# A nanobody against IscU, side chain by side chain

The starting design is a nanobody (VHH) of 126 residues that sits against a mostly helical surface of IscU, an iron-sulfur cluster scaffold protein, here from Lactobacillaceae.

Target sequence: MSNLNNLYRQAILEEANHPRHKGKLENESVEVELRNPTCGDVITLTALIEDNKIKDIAFDGYGCTISQSSASIMTNEVLNKDFDTIKNMVLSFSDMITKEVKPDRKVLGEAIILEGVKQFPARIKCAMLSWKAIYQLIEKYEGKGEKND

Starting design: QVQLVESGGGPVEAGGSLRLSCAASGRFNSKYLVAWFRQAPGKEREFLSVLRWSDGSTSIADSVKGRFTMSRDPAKITVYLQMNGLKPEDTAVYYCAAGNPYFVIDPSDPDDYDDWGQGTQVTVSS

Backbone model:
Amino acid sequence: MSNLNNLYRQAILEEANHPRHKGKLENESVEVELRNPTCGDVITLTALIEDNKIKDIAFDGYGCTISQSSASIMTNEVLNKDFDTIKNMVLSFSDMITKEVKPDRKVLGEAIILEGVKQFPARIKCAMLSWKAIYQLIEKYEGKGEKND
Amino acid sequence: QVQLVESGGGPVEAGGSLRLSCAASGRFNSKYLVAWFRQAPGKEREFLSVLRWSDGSTSIADSVKGRFTMSRDPAKITVYLQMNGLKPEDTAVYYCAAGNPYFVIDPSDPDDYDDWGQGTQVTVSS
Repeated sequence: MSNLNNLYRQAILEEANHPRHKGKLENESVEVELRNPTCGDVITLTALIEDNKIKDIAFDGYGCTISQSSASIMTNEVLNKDFDTIKNMVLSFSDMITKEVKPDRKVLGEAIILEGVKQFPARIKCAMLSWKAIYQLIEKYEGKGEKND
Repeated sequence: QVQLVESGGGPVEAGGSLRLSCAASGRFNSKYLVAWFRQAPGKEREFLSVLRWSDGSTSIADSVKGRFTMSRDPAKITVYLQMNGLKPEDTAVYYCAAGNPYFVIDPSDPDDYDDWGQGTQVTVSS
């Protein structure tokens, strides 16, 4: 178990140092910005949406290692997924880091490497920031389509 | 996405009672947490109570336990704060807030709540 924990730490550092999907889309359907006042983390998500699926996504901003690696992993895992699948992923991720539940690897994919964050209460909000952002991004997009007049 | 409107504030004498209301509308989710906070001039927002909408369960801050109680009316999508034995130090703007329980990590932290009312003033005279 200690060797597995070391591998997860290394993967987390690699994601933070070489993030996937870092940047800002120029032709996005929707954008959100969130910040974590406790840690000073900032994330901006831009996403291109077609047929209630995330067709392209990018995150920008800065923050601690946990927030950056979580954003990199999240953007990769939600790509080409529909809204209902993504919302379920967000709830499962929250359960994994806040409760004593066994995470479902089929739902969470690579995000499971962040399970150890639950041992560090001060870092839970860092890990959650990007997942809260994608949830709010979806709700913002849905609000535009239903009633934004 | 959730609109919250507080009412029921106003002047009240020390020892008196008030009931505050917070009516929710918009995209209110039945799983939401709804909380009461207050802010006196020059002070930070102070947590008072939280209610889980799904089952109506509540938690009350120690500082007001025994004097304040929180409840809900599901038909009106409204929460209440019953305040008894009011003291001059209870003078503040009272806010209700709502948040998705999956993102409210610390119910006493105002930064964990995404939707806020505009507040209602309570002034307790001595």

Residues are numbered sequentially along each chain, without an antibody numbering scheme. The binder's CDR3 loop makes nearly all the contacts. Its Y102, F103 and I105 rest on the target's helices, D111 meets a target loop, and D109, D112 and D114 pair with target lysines. From CDR1, R27 reaches a target glutamate.

All structures and outcomes here are computed predictions, and none has been confirmed by experiment. Every change is made in the binder, and each new design is compared with the working design, meaning the best one so far.

## The CDR3 tyrosine and the lysine salt bridges

The first design is Y102R+D114E. Binder Y102 lies against target L91 and S94, with a backbone hydrogen bond to S94, while binder D114 forms a salt bridge with target K132 and a hydrogen bond with Q136. The result is expected to be a much weaker binder. It has no reliable modelled placement, so its contacts cannot be read, and either change could be responsible.

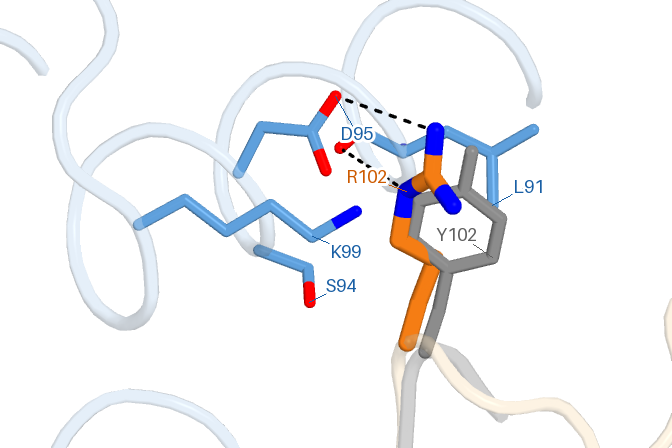
Y102R beside target L91, S94, D95 and K99, with the old side chain in gray, the new one in orange and target residues in blue. Dashes in these pictures mark polar contacts in a single prediction; the text follows the consensus of the predictions, so the two can differ.

D114S changes only the aspartate that meets target K132 and Q136. A weaker binder is expected, and its position on IscU is uncertain. Serine can form hydrogen bonds but carries no charge, so the lost salt bridge is a plausible cause.

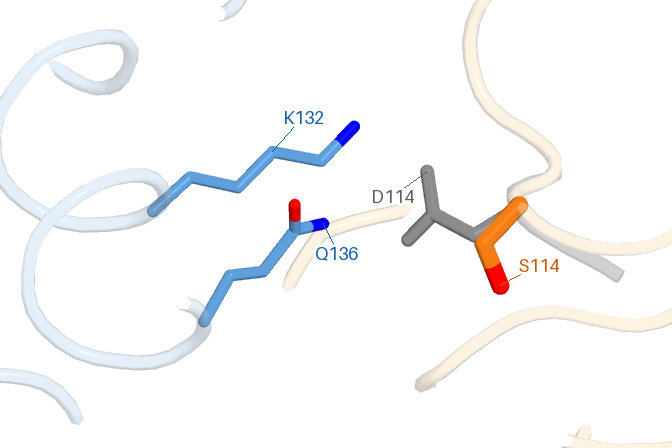
D114S with target K132 and Q136.

Y102F removes the hydroxyl from the ring that rests on target L91 and S94. This design is expected to be a far weaker binder, and it has no dependable docked structure. The polar tip of the side chain may matter, although the starting contacts do not explain so large a loss.

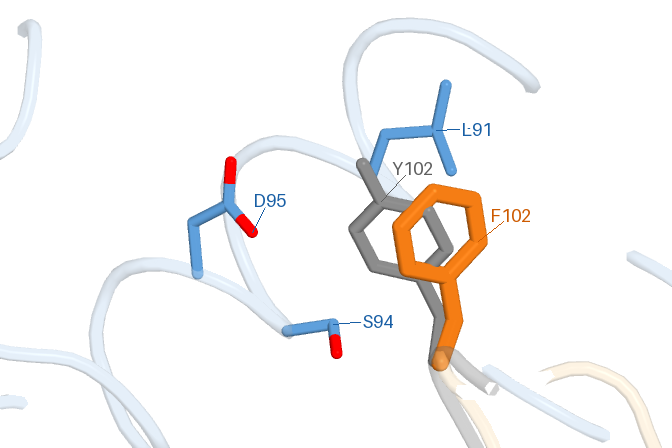
Y102F near target L91, S94 and D95.

D109E+D112Y alters both aspartates that form salt bridges with target K125. The prediction is a much weaker binder, with no trustworthy view of the interface. Lengthening one acid and replacing the other with a neutral ring probably disrupts the pairing around the lysine, but the two effects cannot be separated.

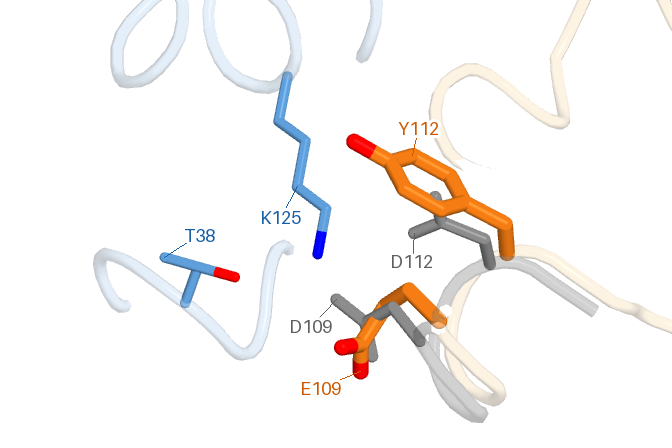
D109E+D112Y with target T38 and K125.

D114G strips away the side chain that engages target K132 and Q136. It is expected to make a far weaker binder, whose placement is unresolved. Glycine loses the charge, as serine does, but also gives up side-chain hydrogen bonding and loosens the backbone, which may explain the larger penalty.

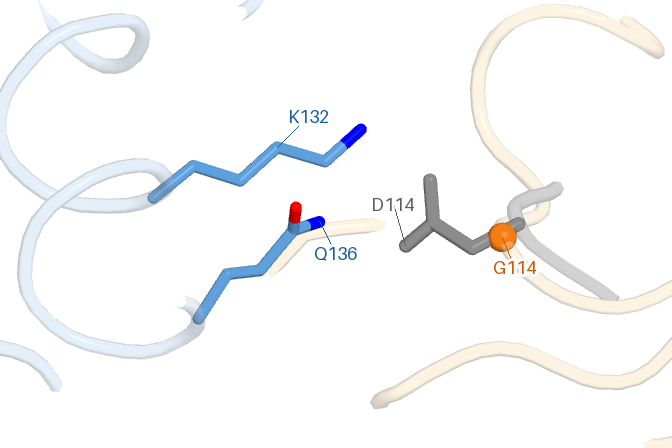
D114G beside target K132 and Q136.

## The CDR1 edge and the helical face under CDR3

In R27I+D111G, the residues replaced are the arginine paired with target E146 and the aspartate lying against target P37. Predicted binding is about the same, so the starting design remains the working design. Neither new residue keeps a consistent contact with IscU, which suggests that both original contacts are dispensable. An exposed salt bridge often contributes little, because water solvates the separated charges well.

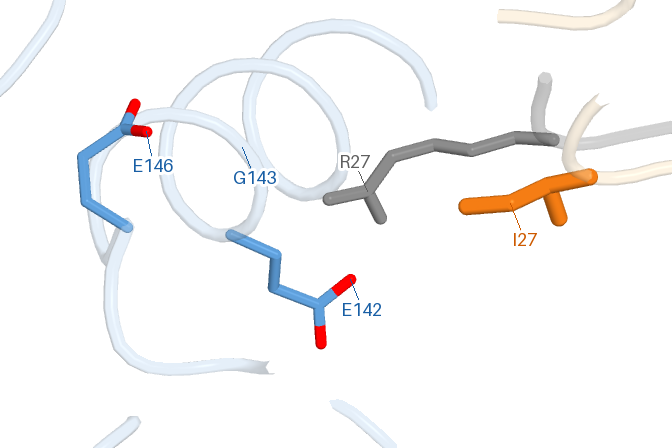
R27I near target E142, G143 and E146.

Y102T+F103I exchanges two neighboring rings for smaller, branched side chains. Y102 covers target L91 and S94, and F103 nestles among target V90, M128, K132 and Y135. A much weaker binder is expected. No clear binding mode emerges; lost aromatic packing is a reasonable guess, though the damage cannot be assigned to one position.

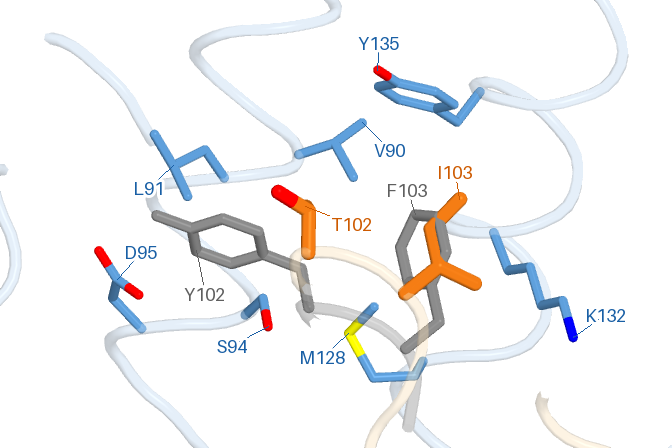
Y102T+F103I among target V90, L91, S94, D95, M128, K132 and Y135.

R27K keeps a positive charge on the residue that pairs with target E146. The design is expected to bind about as well as the working design and is not carried forward. The lysine only grazes E146, further suggesting that this salt bridge adds little.

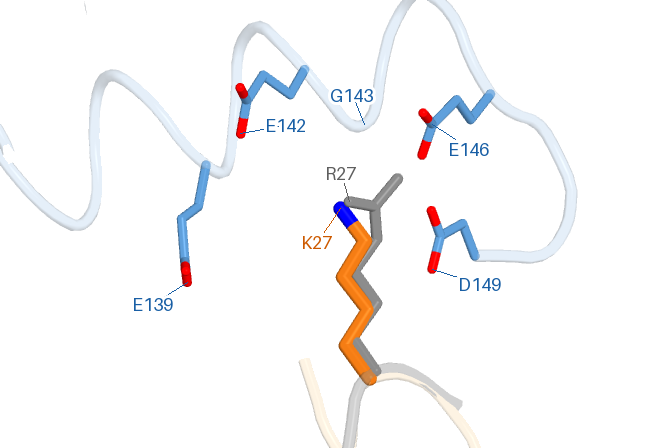
R27K with target E139, E142, G143, E146 and D149.

F103V puts a small aliphatic group in place of the ring that contacts target V90, M128, K132 and Y135. The expectation is a far weaker binder, and the complex cannot be modelled with confidence. Valine is hydrophobic too, but it is probably too short to span the surface that phenylalanine covers.

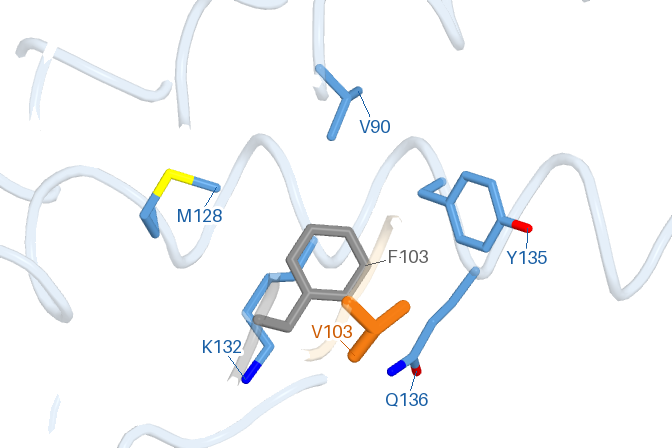
F103V among target V90, M128, K132, Y135 and Q136.

D112E+D114W lengthens an acid paired with target K125 and puts a bulky ring where D114 meets target K132 and Q136. Together they are expected to give a much weaker binder, with no settled position on the target. Losing the charge at 114 fits the serine and glycine results, although tryptophan's bulk or the longer acid at 112 could also contribute.

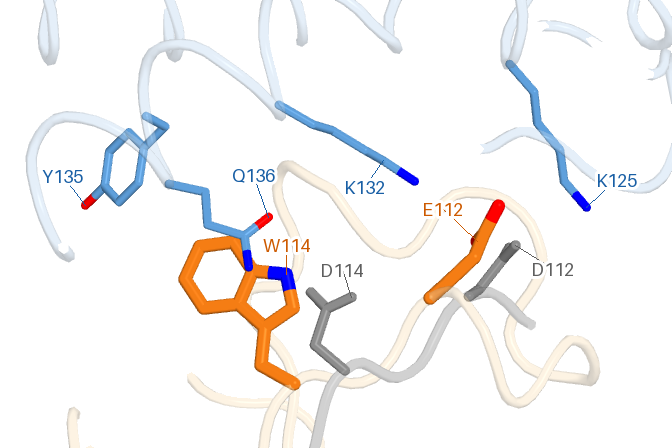
D112E+D114W with target K125, K132, Y135 and Q136.

F103Y adds a hydroxyl to the ring held by target V90, M128, K132 and Y135. This design is expected to be a far weaker binder. Its contacts are too uncertain to describe, but the hydroxyl may lack room or a hydrogen-bonding partner. Taken with valine, it suggests a site closely matched to phenylalanine.

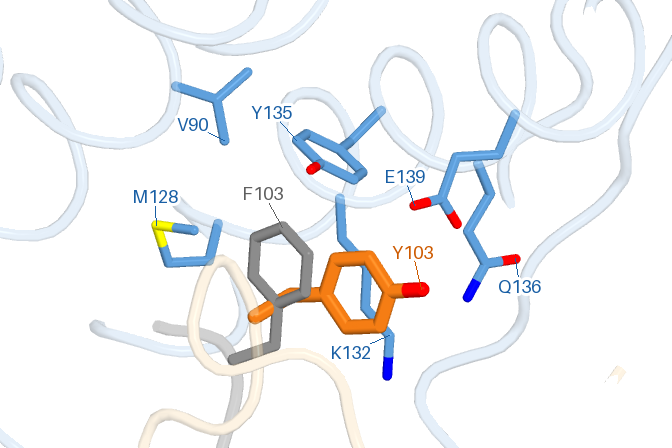
F103Y among target V90, M128, K132, Y135, Q136 and E139.

I105W enlarges the side chain that leans on target I124 and K125. A much weaker binder is predicted, without a reliable bound arrangement. Tryptophan may simply be too large, and crowding here could also disturb the salt bridges to K125.

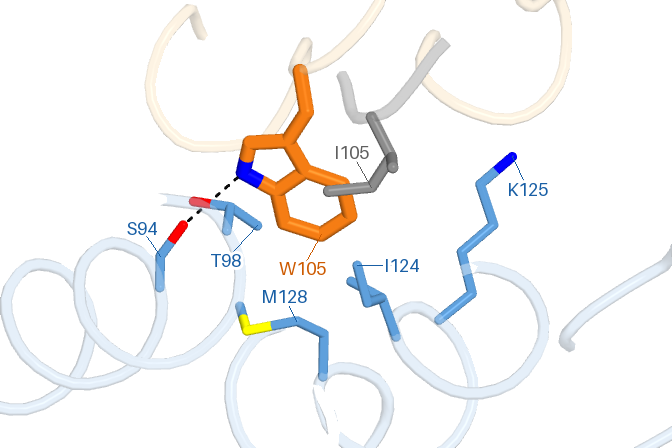
I105W near target S94, T98, I124, K125 and M128.

## Around target S94 and the loop residues P37 and K99

Y102N+D111N places amides at the position facing target L91 and S94 and at the one facing target P37. Expected binding is essentially unchanged, and the starting design stays in place. N102 still touches L91 and keeps the backbone hydrogen bond to S94, while N111 rests on P37. A ring at 102 is therefore not essential, at least in this pairing. Asparagine and tyrosine both end in a neutral polar group, which phenylalanine lacks, and that may be what the site favors.

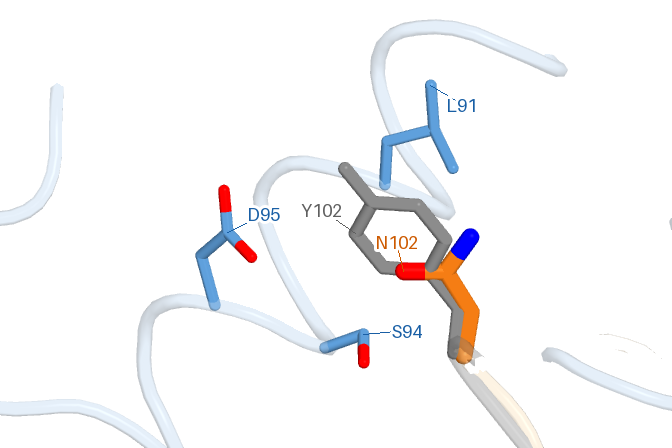
Y102N beside target L91, S94 and D95.

D111Y swaps the aspartate against target P37 for an aromatic residue. It is expected to be a stronger binder and becomes the working design. Y111 contacts the same proline, so the gain probably comes from better-matched chemistry. Proline offers a carboxylate no charged partner, whereas its ring stacks well against an aromatic face.

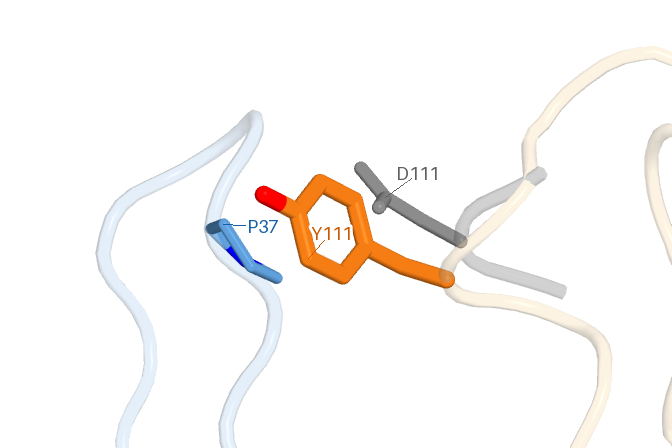
D111Y with target P37.

P101Y, made with Y111 in place, replaces a proline that has no lasting contact with IscU. The prediction is a stronger binder, and this change joins the working design. Y101 now lies against target K99. A ring can cover the hydrocarbon stretch of a lysine, so added contact surface is a likely reason, though removing proline may also let the loop adjust.

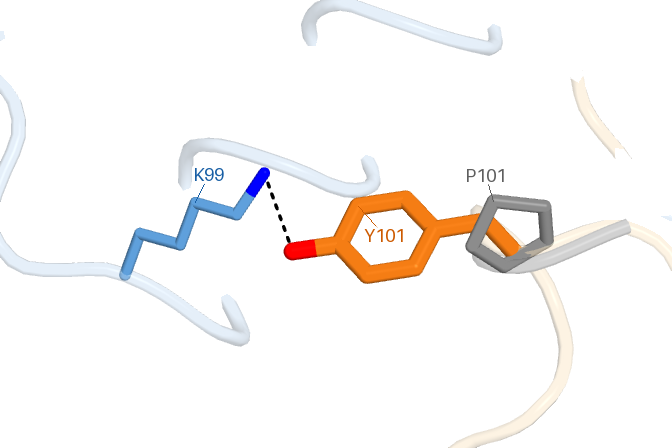
P101Y with target K99.

## The patch at target L91 and Y135

N100F introduces a ring where asparagine only brushes target Y135. The design is expected to be neither a stronger nor a weaker binder, so the working design keeps N100. F100 settles against target L91 and Y135, and elsewhere binder R27 gains a salt bridge with target E139. These added contacts do not explain the flat result.

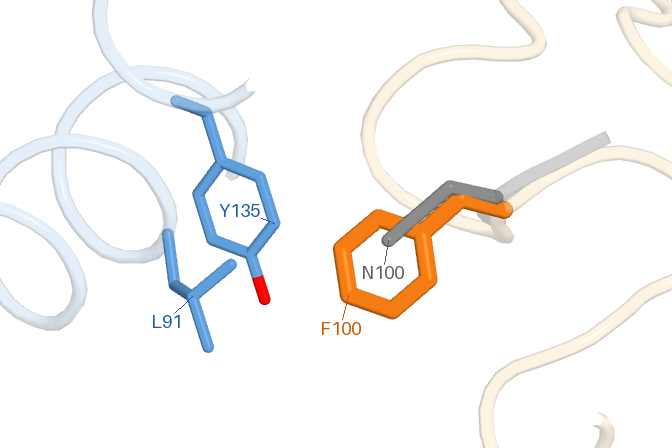
N100F beside target L91 and Y135.

K31D+N100F combines that ring with a charge reversal in CDR1. In the working design, K31 makes glancing contact with target L91 and Y135, and N100 with Y135. This pair is expected to give a stronger binder, and both changes are kept. D31 has no persistent target contact, F100 again covers L91 and Y135, and R27 again pairs with E139.

Since N100F alone makes little difference, K31D accounts for the step up in this setting, though it is untested by itself. Removing the lysine may ease crowding or avoid burying a charge beside the new ring, but the contacts do not establish this.

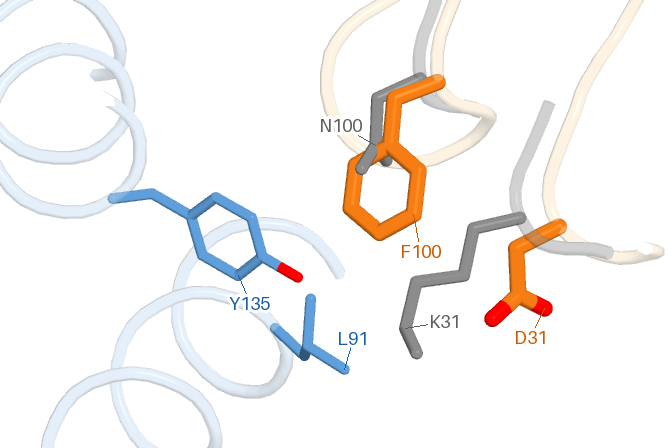
K31D+N100F with target L91 and Y135.

## The interface as a whole

The best design overall is K31D+N100F+P101Y+D111Y, which is expected to be a far stronger binder than the starting design. Its interface is modelled with confidence and retains the original CDR3 salt bridges. In this structure, binder Y101 also forms a hydrogen bond with target K99, and binder Y102 extends its contacts to target D95.

Final design: QVQLVESGGGPVEAGGSLRLSCAASGRFNSDYLVAWFRQAPGKEREFLSVLRWSDGSTSIADSVKGRFTMSRDPAKITVYLQMNGLKPEDTAVYYCAAGFYYFVIDPSDPYDYDDWGQGTQVTVSS

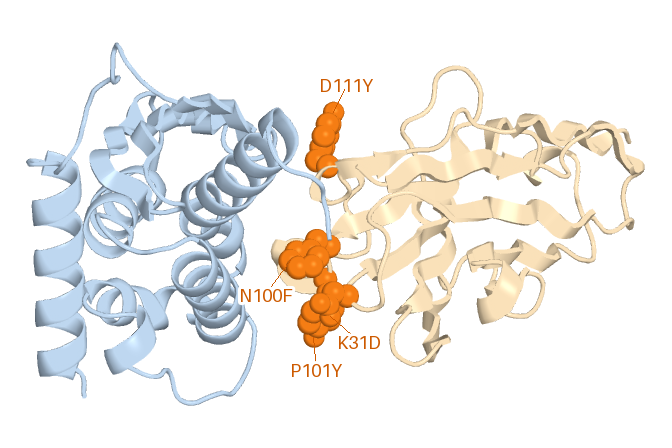
The whole final complex, with the target in pale blue, the binder in pale orange and side chains that differ from the start as orange spheres.

The predictions favor a binder with a closely fitted center: phenylalanine at 103 against target V90, M128, K132 and Y135, and isoleucine at 105 against target I124 and K125. At binder position 102 they favor tyrosine, with asparagine tolerated alongside D111N. They also favor keeping aspartate at 114 for target K132 and Q136, and at 109 and 112 for target K125, although those last two are only tested in combined changes.

The predicted gains lie around that center, with tyrosine at 111 on target P37, tyrosine at 101 on target K99, and phenylalanine at 100 on target L91 and Y135 when aspartate occupies binder position 31. Binder position 27 appears permissive in the starting design. The changes to avoid are shrinking F103 or adding a hydroxyl to it, putting phenylalanine at 102, placing tryptophan at 105, and disturbing the aspartates that pair with the target's lysines.